The target was 50S ribosomal protein L30 from Pseudomonadota.

Target sequence: MKLEQFLNKKIKVEQVKSGLKLNDRQKANLIGLGLRGIGSSVEIVATQAILGMIRKIKQIVKITN

Starting nanobody, numbered sequentially along the chain: EVQLVESGGGLVQPGGSLTLSCAASGFTVSGYPMAWYRQAPGKKRELVAGISLEGKTLYMDSVKGRFTISRDNAKNSVYLQMNSLRAEDTAVYYCATLQRIRGDWDLVWGQGTLVTVSS

In silico complex, binder last:
């Protein structure tokens, strides 16, 4: 999935896998998005910073538009 | 240059309280996720609390209700209020944030501040 197609659009990001086994960097990206566990979601404008955080943990999250 | 400087650690009795401070320079804390981690002797570093870009907070289960992370944009600082301290909270506490390094998001750490909870 090309994340660039979402740039500057409002997106919904949902956590679909556990963050328990993530390293410190990956956990920080999950925190930055505001996700709090499997099934949690946020609606947010996809700035370059937001897309970068999603890219670092793309295995753990999905975008539903 | 991005820097994080922790302070406020010390010796405290069980049940006591302490406020840790993290002074940031080289960036504004309001634009970045911030977190506190801790590392007890002989243990792996663990996430304690975090605050998202939008201001949502997250805590590890063992500190929920006792610790509060906050951000003060005017002082460009992040705080960790620690109440009802226990011996198990003894650790070096590190402030951390995400920064762009070589085109990638990575963690920047402070030097740490020691908290000792002991009678």
């Amino acid at each position: 999935m090309k994340l660039e197609q979402f740039l500057n659009k409002k997106i919904k990001v949902e956590q679909v896998k556990s963050g328990l086994k993530l390293n410190d960097r990956q956990k920080a990206n999950l925190i930055g998005l505001g996700l709090r566990g499997i099934g949690s979601s946020v609606e947010i404008v996809a700035t370059q910073a937001i897309l970068g955080m999603i890219r670092k943990i793309k295995q753990i999250v999905k975008i539903t538009n | 240059e991005v820097q994080l400087v922790e302070s406020g650690g010390g010796l405290v009795q069980p049940g006591g309280s302490l406020t840790l401070s993290c002074a940031a320079s080289g960036f504004t804390v309001s634009g970045y996720p911030m977190a506190w981690y801790r590392q007890a002797p002989g243990k792996k570093r663990e996430l304690v609390a975090g605050i998202s870009l939008e201001g949502k907070t997250l805590y590890m289960d063992s500190v929920k209700g006792r610790f509060t992370i906050s951000r003060d944009n005017a002082k460009n600082s992040v705080y960790l209020q620690m109440n009802s301290l226990r011996a198990e909270d003894t650790a070096v506490y590190y402030c951390a944030t995400l920064q762009r390094i070589r085109g990638d998001w990575d963690l920047v750490w402070g030097q740490g501040t020691l908290v000792t909870v002991s009678s």

All structures and effects on binding were computed, not measured.

## Trial 1: Trp105

The first replacement was tryptophan 105 to valine, in the nanobody's third binding loop, CDR3. The starting design had no reliable pose, so the tryptophan's partners were unknown. The variant was a poorer predicted binder. It too lacked a dependable pose, and the start remained the parent sequence.

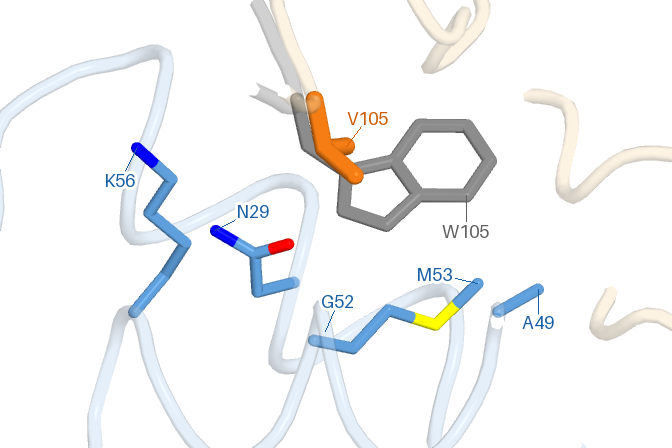
Tryptophan 105 to valine, with the old side chain gray, the new one orange, and target Asn29, Ala49, Gly52, Met53 and Lys56 blue. These views use one predicted model apiece and draw its polar contacts as dashes; some don't hold up in repeat predictions, and the text doesn't count them.

## Trial 2: Leu98

Leucine 98 to glutamine put a polar amide at a CDR3 position with no assignable contacts. The replacement was expected to hurt binding and was dropped. The pose stayed uncertain, offering no structural explanation.

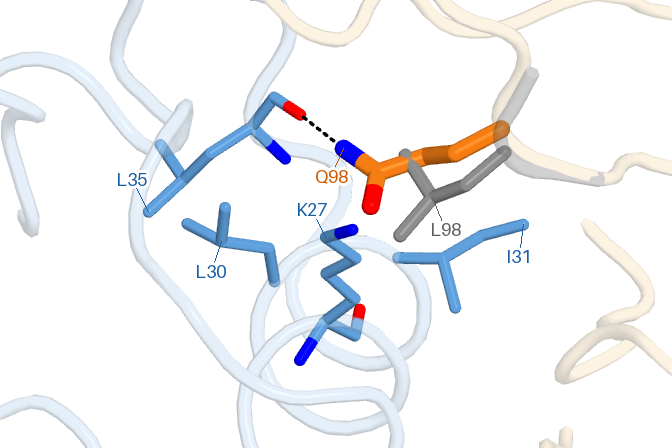
Leucine 98 to glutamine near target Lys27, Leu30, Ile31 and Leu35, with the old binder laid onto the new pose.

## Trial 3: Ser52

In CDR2, serine 52 to isoleucine exchanged a small polar residue, its partners unknown, for a branched hydrocarbon. This gave a poorer predicted binder, again without a trustworthy pose, and serine stayed.

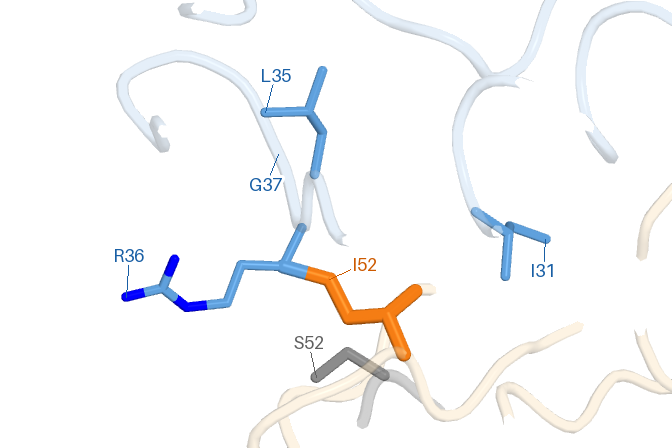
Serine 52 to isoleucine near target Ile31, Leu35, Arg36 and Gly37, with the old binder laid onto the new pose.

## Trial 4: Asp106

Aspartate 106 to leucine removed a CDR3 charge whose surroundings were undefined. It was expected to hurt and was not kept. The added hydrophobic surface did not settle the nanobody on the target.

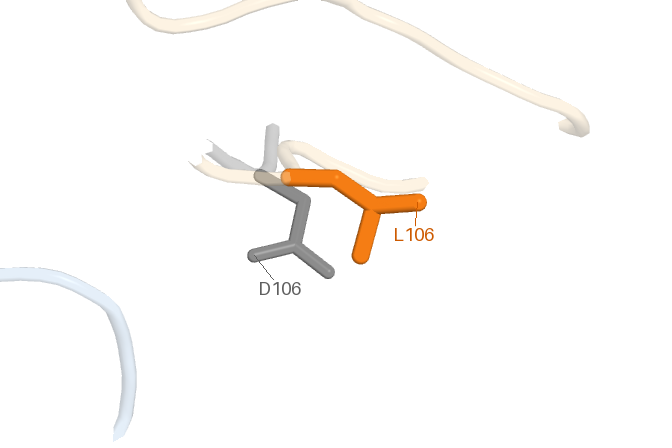
Aspartate 106 to leucine, with the old binder laid onto the new pose and no target residue close enough to draw.

## Trial 5: Leu107

Leucine 107 to phenylalanine introduced an aromatic ring at the next CDR3 position, also without known contacts. A poorer predicted binder resulted, so leucine was retained. The model was too uncertain to show why.

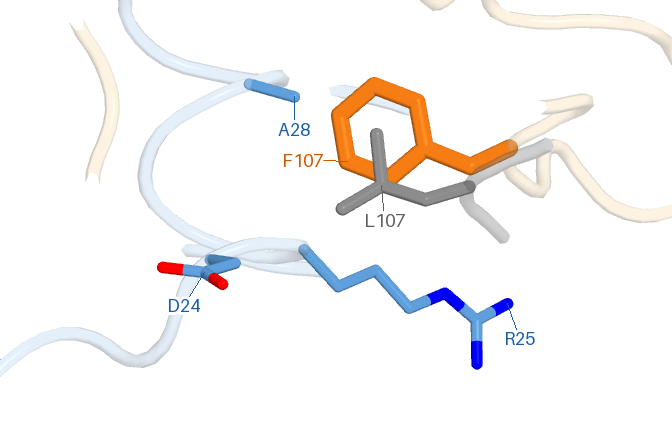
Leucine 107 to phenylalanine beside target Asp24, Arg25 and Ala28.

## Trial 6: Leu98

Leucine 98 to isoleucine moved the side chain's branch nearer the backbone, with the leucine's partners still unknown. Even this conservative replacement was expected to hurt, and it was set aside. No reliable pose emerged, but hydrophobicity alone seemed insufficient here.

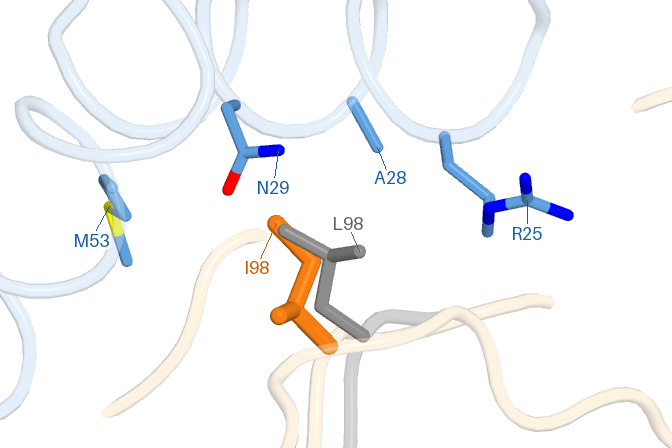
Leucine 98 to isoleucine beside target Arg25, Ala28, Asn29 and Met53.

## Trial 7: Leu98

Leucine 98 to glycine removed the same side chain altogether. The variant was a poorer predicted binder and could not be placed with confidence. Leucine stayed, and its advantage over glutamine, isoleucine and glycine suggested that both its shape and its nonpolar character mattered.

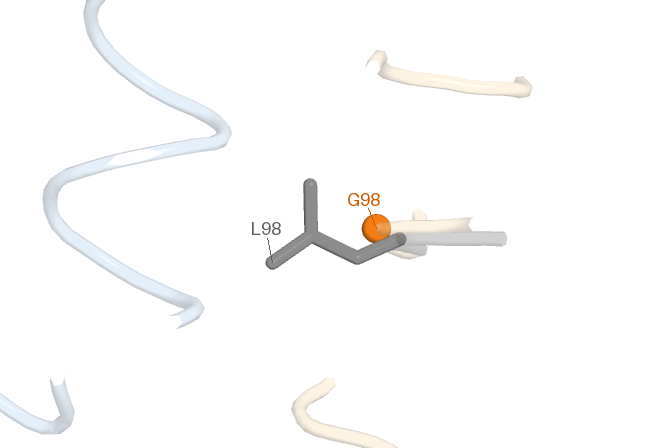
Leucine 98 to glycine, with the old binder laid onto the new pose and no target residue within drawing range.

## Trial 8: Leu58

Leucine 58 to isoleucine altered the branching of a CDR2 residue with no established contacts. The result was a better predicted binder and became the parent sequence. The complex now had a credible pose, with Ile58 resting against target Ile31, Gly34 and Arg36. Branching near the backbone may have suited this surface, where a target helix gave way to a loop.

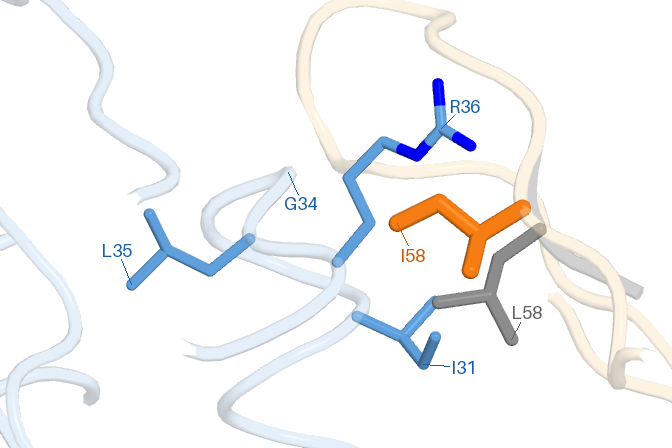
Leucine 58 to isoleucine beside target Ile31, Gly34, Leu35 and Arg36.

## Trial 9: Ser52

Serine 52 to tyrosine enlarged a residue that lay against target Gly32 in the new parent sequence. The replacement was expected to hurt greatly and was discarded. The pose became uncertain. Glycine lets a partner approach a helix closely, so there was probably no room for a ring, a reading consistent with the earlier isoleucine result.

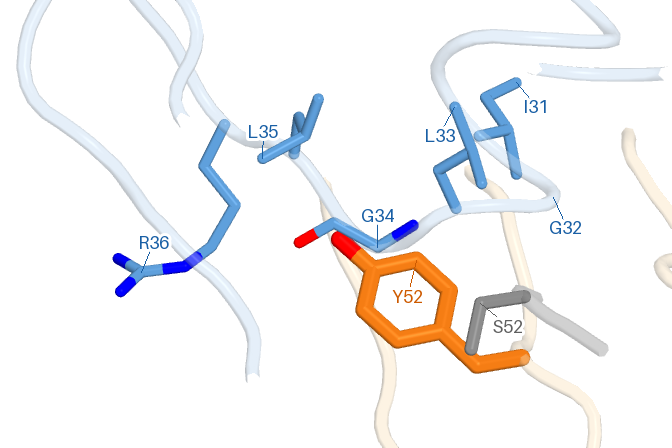
Serine 52 to tyrosine beside the target stretch from Ile31 to Arg36.

## Trial 10: Asp104

Aspartate 104 to tyrosine changed a CDR3 residue that formed a salt bridge with target Lys56. This made a far poorer predicted binder, with no dependable pose. A neutral ring could not supply the charge pairing, which likely accounted for the loss, and aspartate was kept.

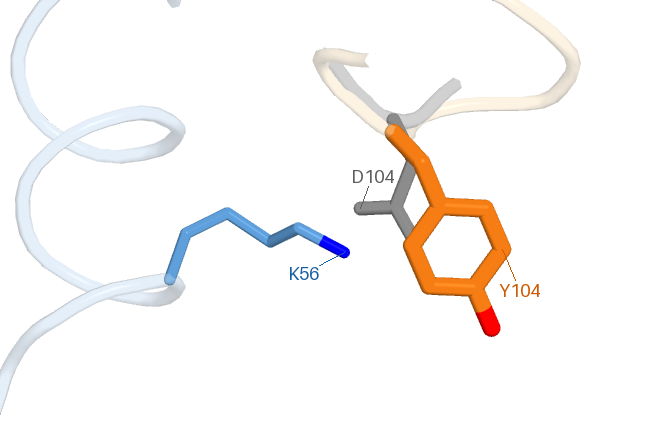
Aspartate 104 to tyrosine beside target Lys56.

## Trial 11: Pro33

In CDR1, proline 33 to glutamate replaced a ring nestled against target Gly32 and Met53. The variant was a much poorer predicted binder, so proline remained. No reliable pose survived, perhaps because a long, charged side chain was costly to bury against this nonpolar patch.

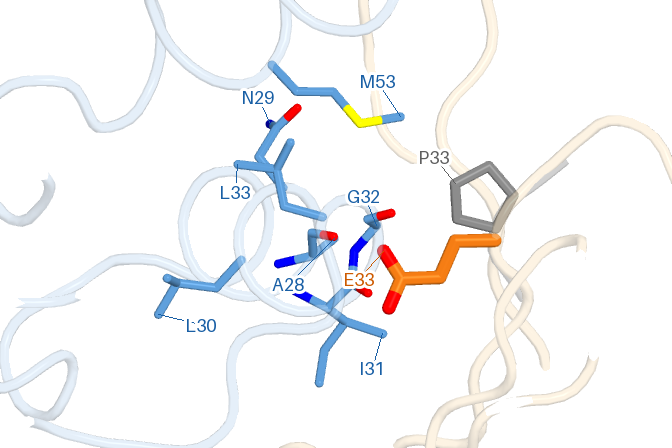
Proline 33 to glutamate near target Ala28 to Leu33 and Met53, with the variant laid onto the earlier pose.

## Trial 12: Leu53

Leucine 53 to valine shortened a CDR2 residue that touched target Met53 and shared a backbone-to-backbone hydrogen bond with target Gly32. The change was expected to hurt severely and was not carried forward. The pose was no longer secure. Valine may have lacked the reach to pack well while the backbone held that bond.

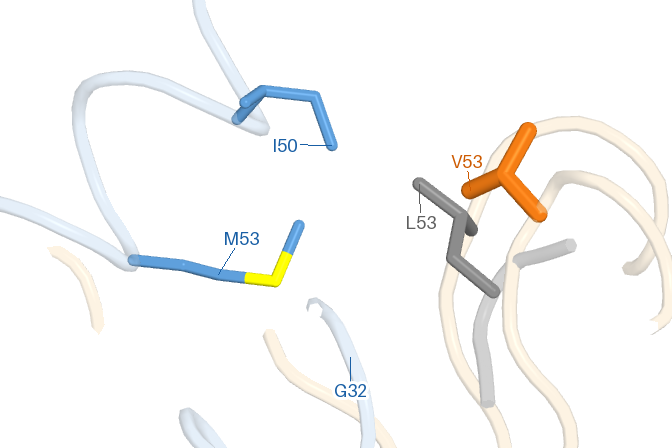
Leucine 53 to valine beside target Gly32, Ile50 and Met53.

## Trial 13: Arg100

Arginine 100 to leucine neutralized a CDR3 residue that only grazed target Ala49. It was expected to help, and it joined Ile58 in the parent sequence. Leu100 made no persistent target contact, so direct packing did not explain the gain. Shedding a positive charge near a target rich in lysine and arginine was one possible reason.

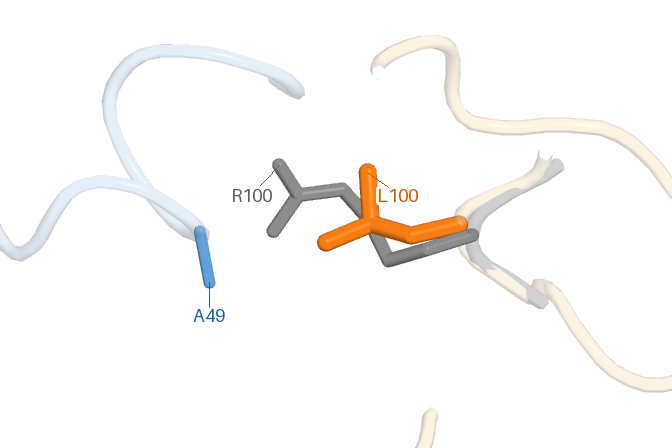
Arginine 100 to leucine beside target Ala49.

## Trial 14: Lys56

Lysine 56 to glutamate reversed a charge in the nanobody's CDR2, where the lysine brushed target Gly34, Arg36, Ser41 and Val42. The variant was a poorer predicted binder and was dropped, even though Glu56 formed a salt bridge with target Arg36. The contacts did not account for this outcome, although an ion pair does not always repay the cost of displacing water.

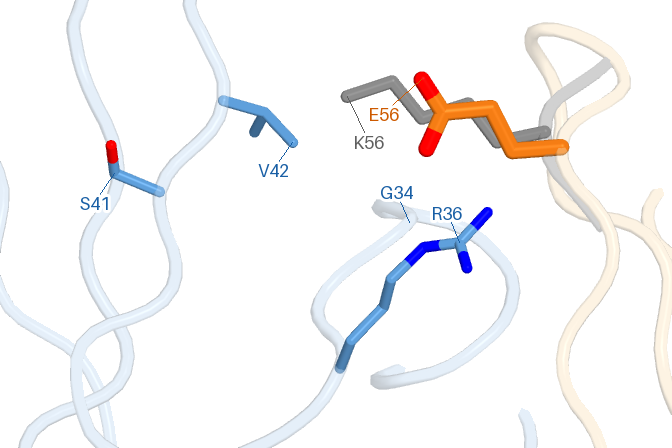
Binder lysine 56 to glutamate beside target Gly34, Arg36, Ser41 and Val42.

## Trial 15: Trp105

Tryptophan 105 to asparagine removed a CDR3 residue that now covered target Ala49, Gly52 and Met53 and hydrogen-bonded to the backbone of Ala49. A far poorer predicted binder resulted, without a credible pose, and tryptophan stayed. The small target residues probably left a shallow platform on the helix that an indole could cover but neither asparagine nor valine could.

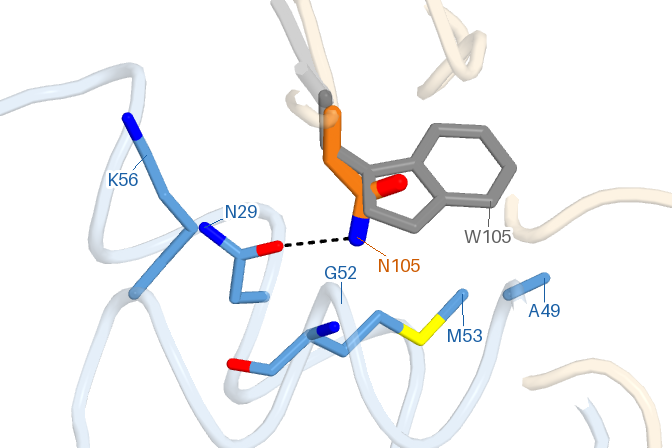
Tryptophan 105 to asparagine beside target Asn29, Ala49, Gly52, Met53 and Lys56.

## Trial 16: Leu53

Leucine 53 to isoleucine reshaped a residue that, in this parent sequence, touched both Ile50 and Met53 of the target and bonded to the backbone of its Gly32. The replacement was expected to hurt greatly and was rejected. Ile53 kept the hydrogen bond and the Met53 contact but lost Ile50. Together with the valine result, this suggested that the site needed leucine's more distant branch point.

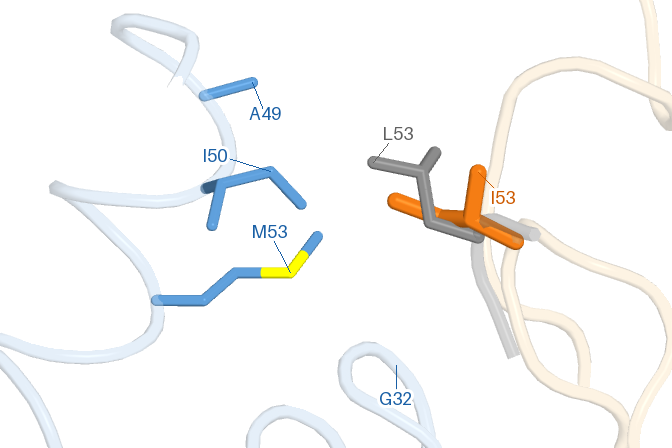
Leucine 53 to isoleucine beside target Gly32, Ala49, Ile50 and Met53.

## Trial 17: Gly50

Glycine 50 to glutamine added a side chain where CDR2 lightly met target Ile31. The variant was a much poorer predicted binder and had no settled pose. Glycine was retained, and the likeliest inference was that glutamine crowded a close approach between the proteins.

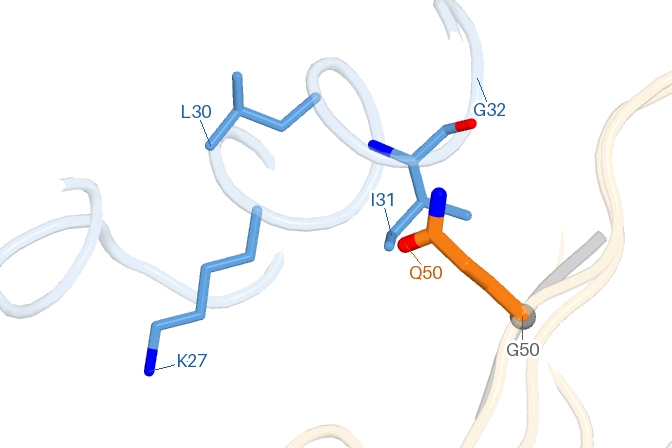
Glycine 50 to glutamine near target Lys27, Leu30, Ile31 and Gly32, with the variant laid onto the earlier pose.

## Trial 18: Lys56

Lysine 56 to arginine preserved the nanobody's positive charge at its glancing contact with target Gly34, Arg36, Ser41 and Val42. Predicted binding was essentially unchanged, and lysine stayed. Arg56 lay against target Gly34 and Arg36 and hydrogen-bonded to the Gly34 backbone, but repulsion from Arg36 may have offset those contacts.

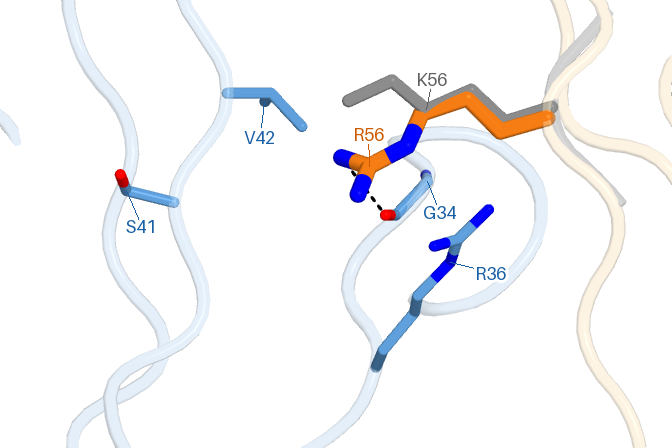
Binder lysine 56 to arginine beside target Gly34, Arg36, Ser41 and Val42.

## Trial 19: Thr57

Threonine 57 to proline changed a CDR2 residue whose backbone made a hydrogen bond with target Arg36. This was a far better predicted binder and was adopted. Pro57 had no lasting target contact, so the benefit was presumably indirect. Proline restricts backbone rotation and may have held the neighboring Lys56 and Ile58 in a favorable arrangement.

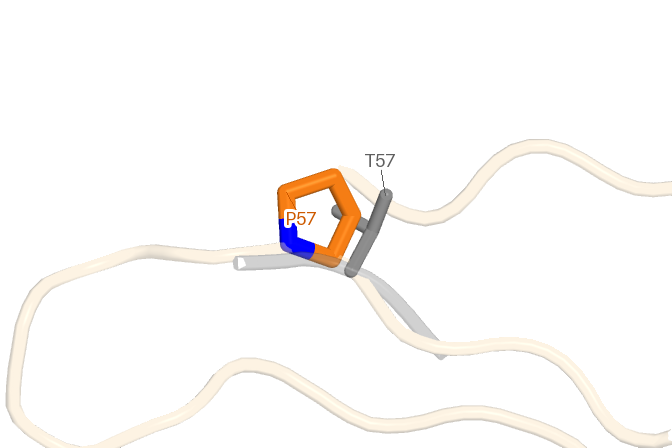
Threonine 57 to proline, with no target residue close enough to draw.

## What the predictions favored

The best design combined leucine 58 to isoleucine, arginine 100 to leucine and threonine 57 to proline. It was a far better predicted binder than the start, with a confidently modelled interface.

Final sequence: EVQLVESGGGLVQPGGSLTLSCAASGFTVSGYPMAWYRQAPGKKRELVAGISLEGKPIYMDSVKGRFTISRDNAKNSVYLQMNSLRAEDTAVYYCATLQLIRGDWDLVWGQGTLVTVSS

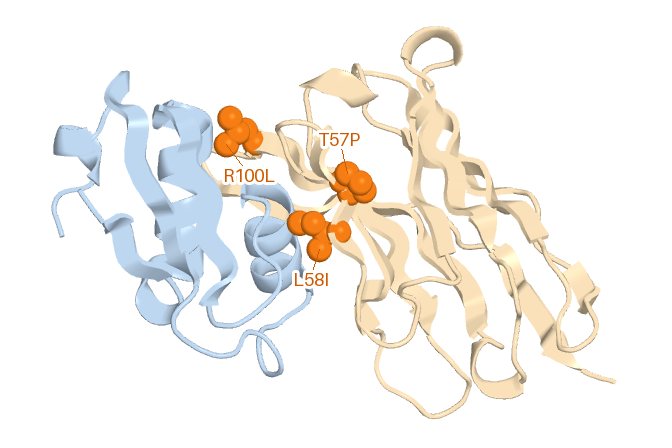
The final complex, with the target pale blue, the binder pale orange and the side chains that differ from the start as orange spheres.

The predictions favored a close, largely nonpolar fit around target Ile31, Gly32 and Met53. On the nanobody, this meant small residues at 50 and 52, proline at 33, leucine at 53, isoleucine at 58 and the broad ring of Trp105. Branching preferences were local, since isoleucine was expected to help at 58 and to hurt at 53.

Nanobody Leu98, Asp106 and Leu107 lined the target helix from Asp24 to Asn29, and each was preferred to its replacements, though these were tested only before a reliable pose appeared. Nanobody Asp104 supplied a negative partner for target Lys56. Framework Tyr37, Arg45 and Trp109 gathered around target Asp24, with Arg45 forming a salt bridge, but were never varied.

Away from steady contact, the predictions favored proline at 57 and leucine over arginine at 100. They disfavored added bulk at 50 or 52, a negative charge at 33, a smaller residue at 105, loss of the acid at 104, and glutamate at the nanobody's position 56, despite the salt bridge it offered.